# Supplementary Note: Substitutions in a 71-Residue Minibinder Against a Campylobacter coli DUF1919 Domain-Containing Protein

Near the C-terminus of the target, a leucine in the middle of a strand sits at the heart of the binding site: one strand of the binder pairs with the backbone beside it, and one binder helix covers its side chain. The target is a DUF1919 domain-containing protein from *Campylobacter coli*, and the sequence used may be one domain of it.

Target sequence: MISIFSNNCIAGFLYCDYKIKFLSPTINLQLTPVDFIKMCSHLDYYLSLEIKEIKVDDKVLSKFKDVGGGNNINFPVGMLGDLMIFFQHYKNINEAIEKWNYRKNRIVKKKYIIMNYINYEAYPCHKDFQEIIAMFKEVPYEKKFFYILLKI

Starting binder sequence: SLLDKRNVVVLPGDKGDLRDDFNYKAFREAIKKLKEKGKKVDPSDVLEIIEEVIKKYSKDKGKFFIIVVYI

The predicted pose of the binder on its target:
């Protein structure tokens, strides 16, 4: 059994396709690549924190666009410490917190796959992009993949 | 070529990662092709990999690609 962490819906799709119950909390949600890398680099710390709902403002909308989101957020947004989580496929924050905590308790310790998505167009400064890749390399788990959406 | 390595897979993609159905299927196929054994991709090579993809598909302006790398 393997716990798949992803900053988009990919982990949930994989679990559903292989008919495996969810073994991680990163299901049906999004984080920015940087926030996701921070979470995975300090997983025990972040998983000890409580999710707190925040209101959607221009700063939240701007950050949602960084994950390829649109101009409208009609789903709950929460903070996990300094990380922003877009609970895109949840009715309300209470459902998101309930599912997060339930699935967190199902994590298979030390058997992780880390799948980080990035939209290349969001990082026109190559230095910023290279820093993100370098940060991801330092995530302390062996089985980790980075996938990049590139427009020609 | 960096694109011929077992730790790099390039497949056609689509815009808007929020529509993961198409990009998910491309990603799933890429993971099947990607070999986790062998040399991992160095961060300094990732920009070169992107440049090679841009060059290889230069006639496909406006089209999207998914690049999956084992880091």
């Amino acid at each position: 059994m393997i716990s798949i962490f992803s900053n988009n819906c990919i982990a949930g799709f994989l679990y559903c396709d292989y008919k495996i119950k969810f073994l991680s909390p990163t299901i049906n949600l999004q984080l920015t690549p940087v926030d996701f890398i921070k979470m995975c680099s300090h997983l025990d710390y972040y998983l000890s924190l409580e999710i707190k709902e925040i209101k959607v403002d221009d700063k939240v909308l701007s950050k949602f666009k960084d994950v390829g989101g649109g101009n409208n957020i009609n789903f709950p947004v929460g903070m996990l410490g300094d990380l922003m989580i877009f609970f895109q496929h949840y009715k309300n924050i209470n459902e998101a917190i309930e599912k997060w905590n339930y699935r967190k308790n199902r994590i298979v310790k030390k058997k992780y796959i880390i799948m980080n998505y990035i939209n290349y167009e969001a990082y026109p400064c190559h230095k910023d992009f290279q820093e993100i890749i370098a940060m991801f390399k330092e995530v302390p788990y062996e089985k980790k993949f980075f996938y990049i959406l590139l427009k020609i | 070529s960096l694109l011929d390595k077992r730790n790099v897979v390039v497949l056609p993609g689509d815009k808007g990662d929020l529509r993961d159905d198409f990009n998910y299927k491309a990603f799933r196929e890429a993971i099947k092709k990607l070999k986790e054994k062998g040399k991992k991709v160095d961060p300094s090579d990732v920009l070169e990999i992107i440049e090679e993809v841009i060059k290889k598909y230069s006639k496909d302006k406006g089209k999207f690609f998914i690049i999956v790398v084992y880091i």

That leucine is L150. The strand around it, F145 to I152, offers the binder mostly greasy side chains and an edge of backbone. Greasy residues on the target's helices, among them I10, F13, F129 and I133, extend the surface. Charge gathers at the margins, with D17, E142, K137, K143 and K144.

The starting binder meets this site with two helices and a strand. Helix 2 carries Y24, F27, R28, I31 and L34; helix 3 carries V46, L47, I50, V53 and I54; strand 2, from G62 to Y70, pairs with the target's strand. Every structure here is predicted, and every change in binding comes from a computational model that scores those predicted interfaces; nothing was measured. Each variant is compared with the incumbent, the best design so far, which at first is the starting binder.

## 1. V53N/V69S

This variant changes two valines to small polar residues. On the binder's helix 3, V53 rests against the target's L150. On strand 2, V69 pairs backbone to backbone with the target's F146 and also touches its side chain.

Predicted binding is far weaker, and the incumbent stays. The model finds no reliable placement for the variant, so no new contacts can be read. A likely reason is that polar groups are poorly matched to L150 and F146, though the pair cannot be separated.

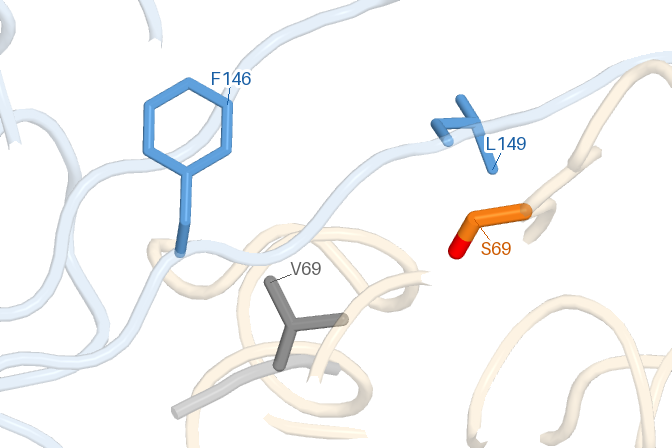
V69S, with the old side chain in gray, the new one in orange and the target's F146 and L149 in blue, the variant laid onto the earlier design's pose. These views use one predicted model apiece and draw its polar contacts as dashes; only those that persist from model to model count as bonds in the text.

## 2. D20V/K61A

Both substitutions remove a charge from a binder loop. D20 has no lasting contact with the target, and K61 only grazes the target's I152.

The variant falls far behind the incumbent, which is kept: predicted binding is much weaker, and the predicted complex is too uncertain to interpret. The contacts do not explain so large a loss, since neither old side chain does much at the interface. Nor can the loss be assigned to one substitution.

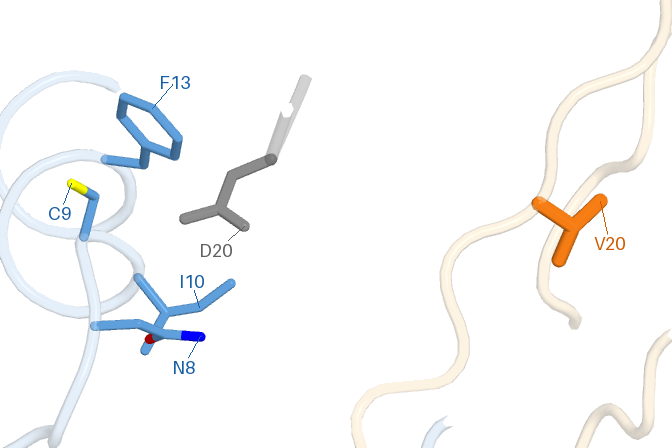
D20V laid onto the earlier design's pose, with the target's N8, C9, I10 and F13.

## 3. V10I/D14N

V10, on the binder's strand 1, makes no steady contact with the target. D14, in the loop that follows, comes only marginally near the target's L149. The variant lengthens the first side chain by one carbon and replaces the acid of the second with its neutral amide.

Predicted binding is stronger, so this variant becomes the incumbent, and I10 and N14 are carried forward. Neither new residue gains a contact of its own. Elsewhere, the binder's K35 now reaches the target's F145 and I50 reaches I148, while Y24 loses L14 and its hydrogen bond to D17, and I67 loses L150. These mixed changes give no clear reason for the gain, and the two substitutions are not tested apart.

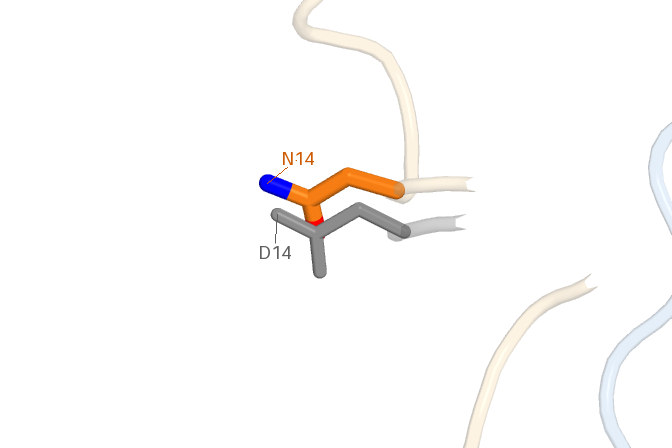
D14N, with no target residue close enough to be drawn.

## 4. I50E

I50 sits on the binder's helix 3, in the greasy center of the site, against the target's Y120, F129, I148 and L150. The substitution puts a negatively charged side chain there.

Predicted binding is far weaker, and the incumbent is unchanged. E50 does find polar partners, with hydrogen bonds to the target's Y120 and H126, but it keeps only Y120 among the old packing contacts. Nearby, the binder's L47 loses F129 and I54 loses L150. The probable cause is the cost of placing a charge among greasy side chains, which two hydrogen bonds do not appear to repay.

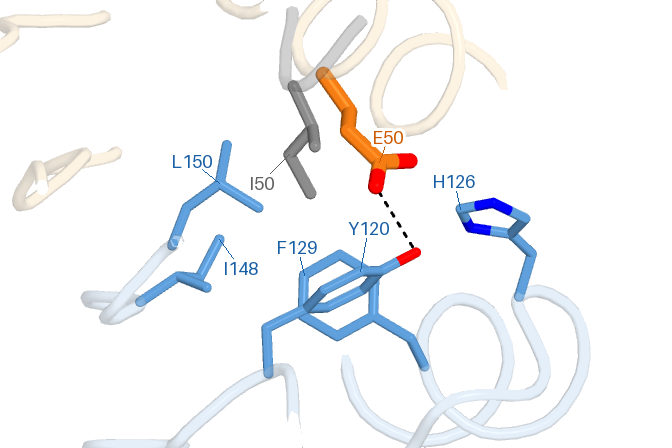
I50E, with the target's Y120, H126, F129, I148 and L150.

## 5. F65M

F65 lies on the binder's strand 2. Its backbone pairs with that of the target's L150, and its ring rests against I152. Methionine is also greasy, but flexible and without a ring.

Predicted binding is essentially unchanged, so the incumbent remains. M65 keeps both the backbone pairing with L150 and the contact with I152. The likely reading is that this position needs greasy bulk more than it needs an aromatic ring.

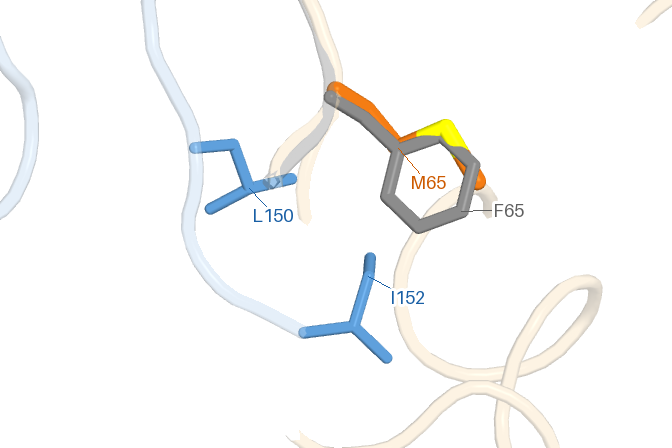
F65M, with the target's L150 and I152.

## 6. R19Y

R19 is in the binder loop that leads into helix 2, where its long side chain lies along the target's F13. The substitution trades a flexible, positively charged chain for an aromatic ring.

The variant ranks far below the incumbent, with much weaker predicted binding, and is not carried forward. Y19 has no steady contact with the target, and the whole binder settles in a shifted position. The binder's R28 loses Y18, K35 loses F145, and K40 loses its hydrogen bond to the backbone of E142. Perhaps a stiffer ring cannot take the path that the arginine follows.

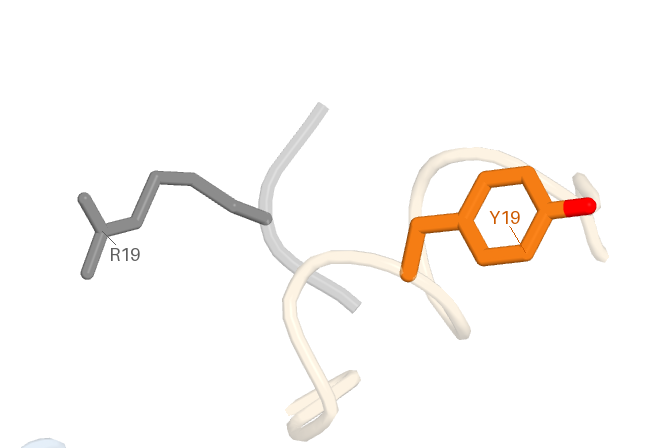
R19Y, the old binder laid onto the new pose, with no target residue close enough to be drawn.

## 7. K40D

K40 is in the loop between the binder's helices 2 and 3. Its side chain hydrogen-bonds to the backbone of the target's E142, an acidic residue. The substitution reverses the binder's charge at this point.

Predicted binding is far weaker, and the incumbent holds its place. D40 touches nothing steadily. The binder's D42 forms a salt bridge with the target's K137, but I31 loses M115 and K35 loses F145. Repulsion between the new acid and E142 is the simplest explanation, and the salt bridge nearby does not make up for it.

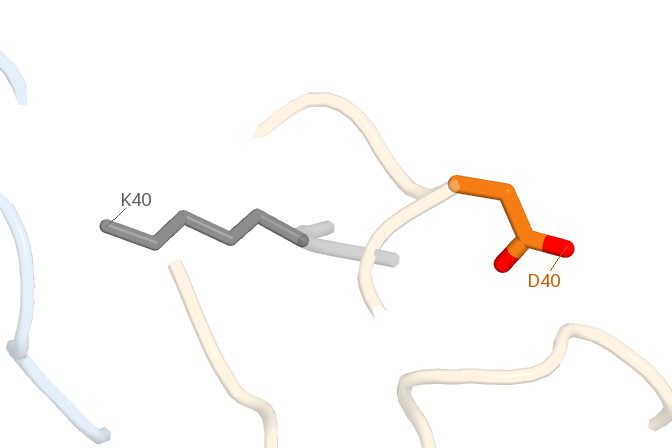
K40D, the old binder laid onto the new pose, with no target residue close enough to be drawn.

## 8. Y24E/F27Y

Both positions are on the binder's helix 2. Y24 covers the target's I10 and F13, and F27 fits among I10, M115 and Y147. The variant gives the first a negative charge and adds a hydroxyl group to the ring of the second.

Much weaker predicted binding is the result, and the incumbent stays. No trustworthy placement emerges, so the new contacts are unknown. A charge facing I10 and F13 is a plausible culprit, but the added hydroxyl may contribute, and the variant does not separate them.

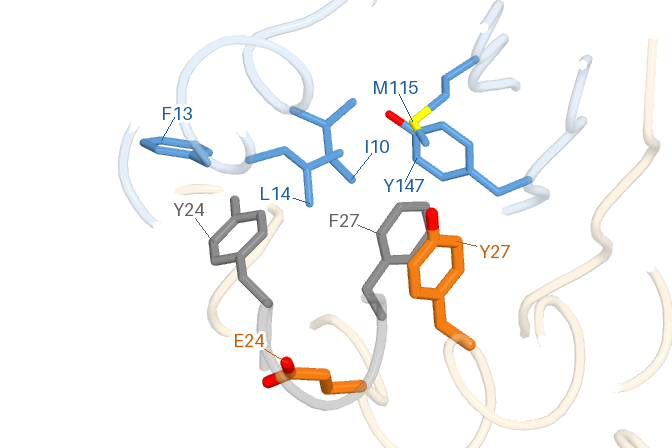
F27Y and Y24E laid onto the earlier design's pose, with the target's I10, F13, L14, M115 and Y147.

## 9. N14E/K63F

N14, which arrived with the incumbent, lies at the fringe of the target's L149. K63, on the binder's strand 2, pairs through its backbone with the target's I152. The variant places an acid at the first position and a large aromatic ring at the second.

Predicted binding drops a long way, leaving the incumbent in place. The model gives no dependable complex. The old contacts offer little explanation: one was marginal, and the other runs through the backbone, which phenylalanine also has. The share of each substitution remains open.

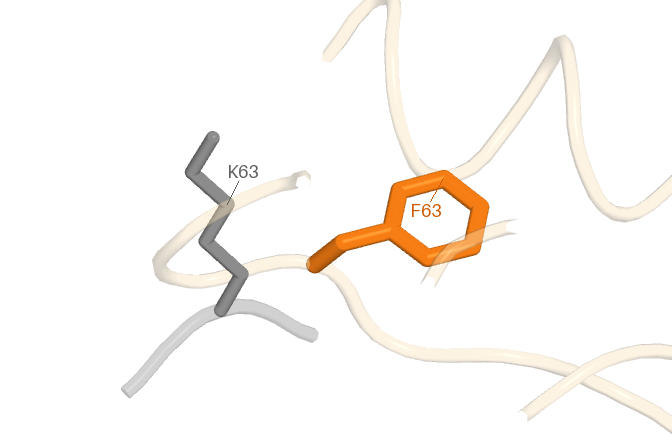
K63F laid onto the earlier design's pose, with no target residue close enough to be drawn.

## 10. I54V/I71T

I54, on the binder's helix 3, rests on the target's L150. I71, the binder's last residue, covers F136 and K137 and pairs through its backbone with K144. Both side chains become smaller, and the second also becomes more polar.

Predicted binding is weaker, though not drastically so, and the incumbent is retained. V54 still meets L150. T71 keeps the backbone pairing with K144 but swaps F136 and K137 for F146, and the binder's P43 loses I133. Reduced greasy surface is a reasonable explanation, shared between two substitutions that are not tested singly.

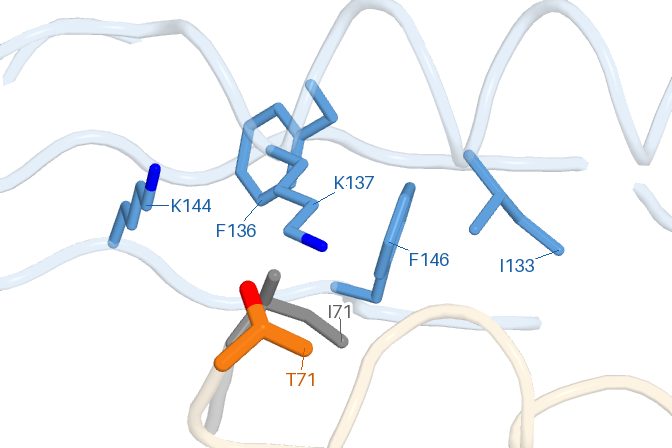
I71T, with the target's I133, F136, K137, K144 and F146.

## 11. L47F

L47 is on the binder's helix 3, among the target's Y120, H126, F129 and Q130. The substitution replaces a compact, branched side chain with a larger, flat one.

The outcome is weaker predicted binding, and the incumbent stands. F47 retains H126 and F129 but not Y120 or Q130. Y24 gains hydrogen bonds to D17 and to the backbone of F13, while the binder's R28, K35 and I71 each lose a contact. The extra bulk probably fits this spot less well than leucine does.

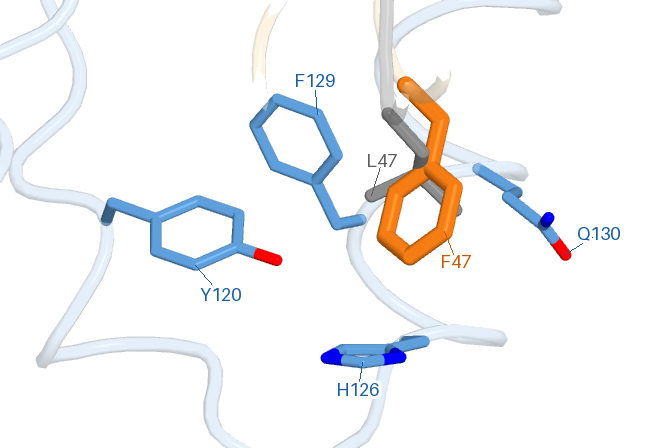
L47F, with the target's Y120, H126, F129 and Q130.

## 12. R19F

Position 19 changes again, this time to a ring without a hydroxyl group. As before, the incumbent's R19 lies along the target's F13.

Predicted binding is far weaker, and the arginine is kept. F19 makes no steady contact with the target. The binder's R28 loses Y18, I31 loses M115 and K35 loses F145. Since tyrosine and phenylalanine both do badly here, the hydroxyl is unlikely to be the problem; an aromatic ring seems a poor stand-in for a long, charged, flexible chain.

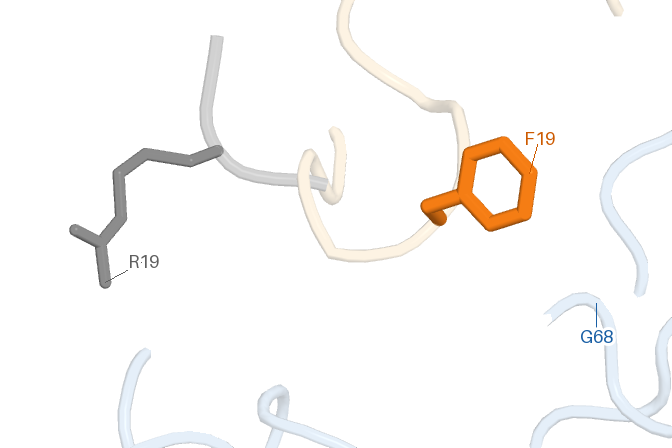
R19F, the old binder laid onto the new pose, with the target's G68.

## 13. F64I

F64, on the binder's strand 2, sets its ring against the target's L149 and K151. Isoleucine is greasy too, but smaller and not aromatic.

The variant gives weaker predicted binding and does not displace the incumbent. I64 still touches both L149 and K151, so the list of contacts alone does not account for the loss. A smaller greasy surface over the same two residues may be the reason.

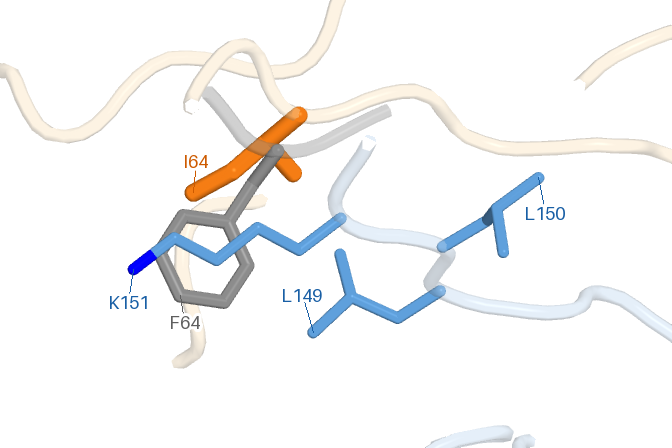
F64I, with the target's L149, L150 and K151.

## 14. F22Y/G62S

F22, in the binder loop before helix 2, rests on the target's I10. G62, at the start of strand 2, comes slightly near K151 and I152. The variant adds a hydroxyl group at each position.

Predicted binding is far weaker, and the incumbent remains. Y22 loses I10, and S62 stays only at the edge of I152. The binder's Y24 gains a hydrogen bond to the backbone of F13, yet I31 loses M115, K35 loses F145 and Y57 loses I152. A polar hydroxyl may sit badly against I10, but the serine could be equally to blame.

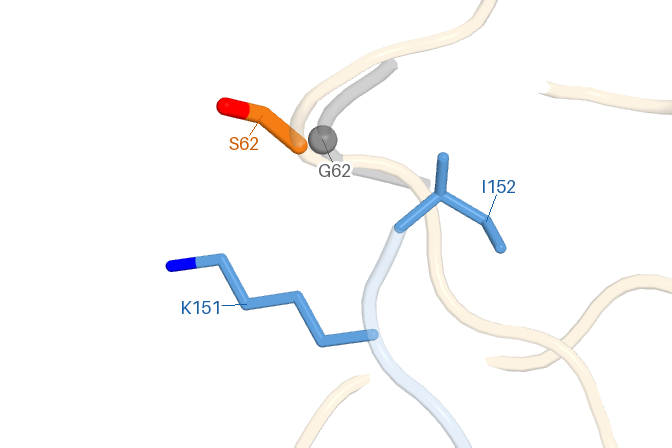
G62S, with the target's K151 and I152.

## 15. F64L/I71Q

The variant returns to two positions on the binder. F64 covers the target's L149 and K151; I71 covers F136 and K137 and pairs through its backbone with K144. Leucine keeps the first greasy but smaller, and glutamine makes the second polar.

Predicted binding is far weaker, and the incumbent is kept. The binder shifts, and neither L64 nor Q71 holds a steady contact. On helix 2, F27 loses I10, I31 loses M115 and L34 loses F145. Less greasy surface at both positions is a likely factor, but their shares are unknown.

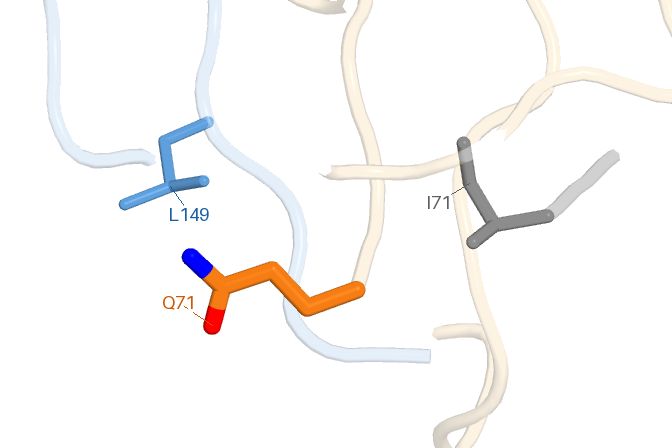
I71Q, the old binder laid onto the new pose, with the target's L149.

## 16. K35I

K35 is on the binder's helix 2. The greasy part of its side chain lies against the target's K143 and F145, but its positive charge is close to that of K143. The substitution removes the charge and leaves a branched, greasy side chain.

Predicted binding is stronger, and this variant becomes the incumbent. I35 touches the same two target residues, K143 and F145. The gain therefore probably comes from the character of the contact: two like charges no longer crowd each other, and a greasy side chain suits F145.

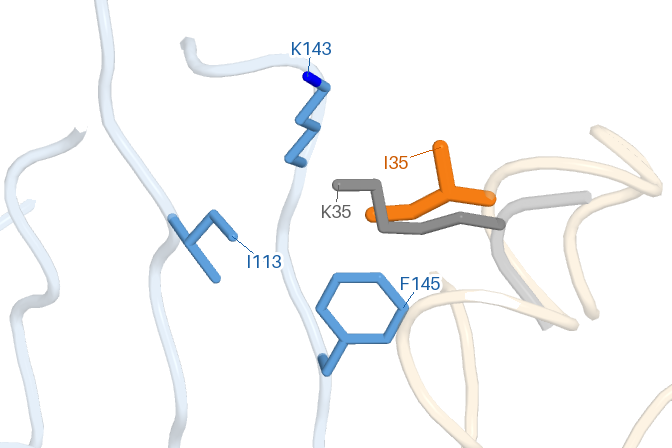
K35I, with the target's I113, K143 and F145.

## The resulting design

The best design overall is this incumbent, which carries V10I, D14N and K35I. Its predicted binding is far stronger than that of the starting binder, and its interface is predicted with confidence.

Final binder sequence: SLLDKRNVVILPGNKGDLRDDFNYKAFREAIKKLIEKGKKVDPSDVLEIIEEVIKKYSKDKGKFFIIVVYI

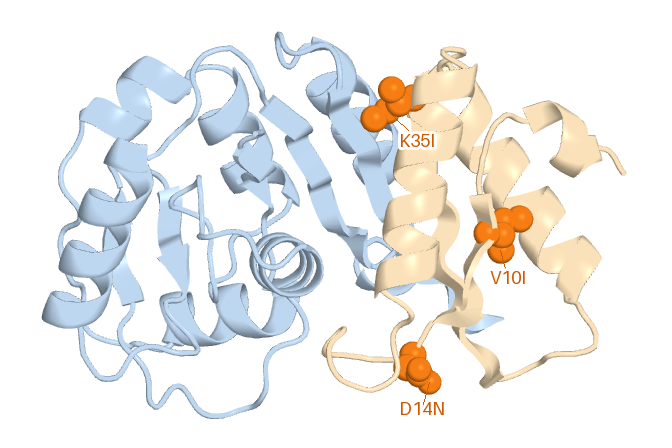
The whole final complex, with the target in pale blue, the binder in pale orange, and the side chains that differ from the start as orange spheres.

## What this target wants from a binder

The predictions favor a greasy core with charges placed carefully at its rim. On the binder's helix 3, position 50 should be greasy, since an acid there costs much even when it finds hydrogen bonds. Position 47 favors leucine over the larger phenylalanine. V53 and I54 also cover L150, though they were changed only alongside other residues.

On helix 2, Y24 and F27 cover I10 and its neighbors, and their joint replacement is predicted to be harmful. Position 35 favors a greasy side chain over lysine, because it faces both F145 and the positive K143.

Strand 2 should keep its backbone pairing with the target's strand, from F146 to I152. Position 64 favors phenylalanine over isoleucine, while position 65 accepts phenylalanine or methionine. At position 71, isoleucine looks preferable to threonine or glutamine, with the doubt that both were tested in pairs.

At the rim, the predictions favor a positive residue at position 40, beside E142, and arginine rather than an aromatic ring at position 19. What to avoid follows from this: acids against the greasy core or near E142, positive charge crowding K143, and bulk where leucine already fits. V10I and D14N helped as a pair, for reasons the contacts do not reveal.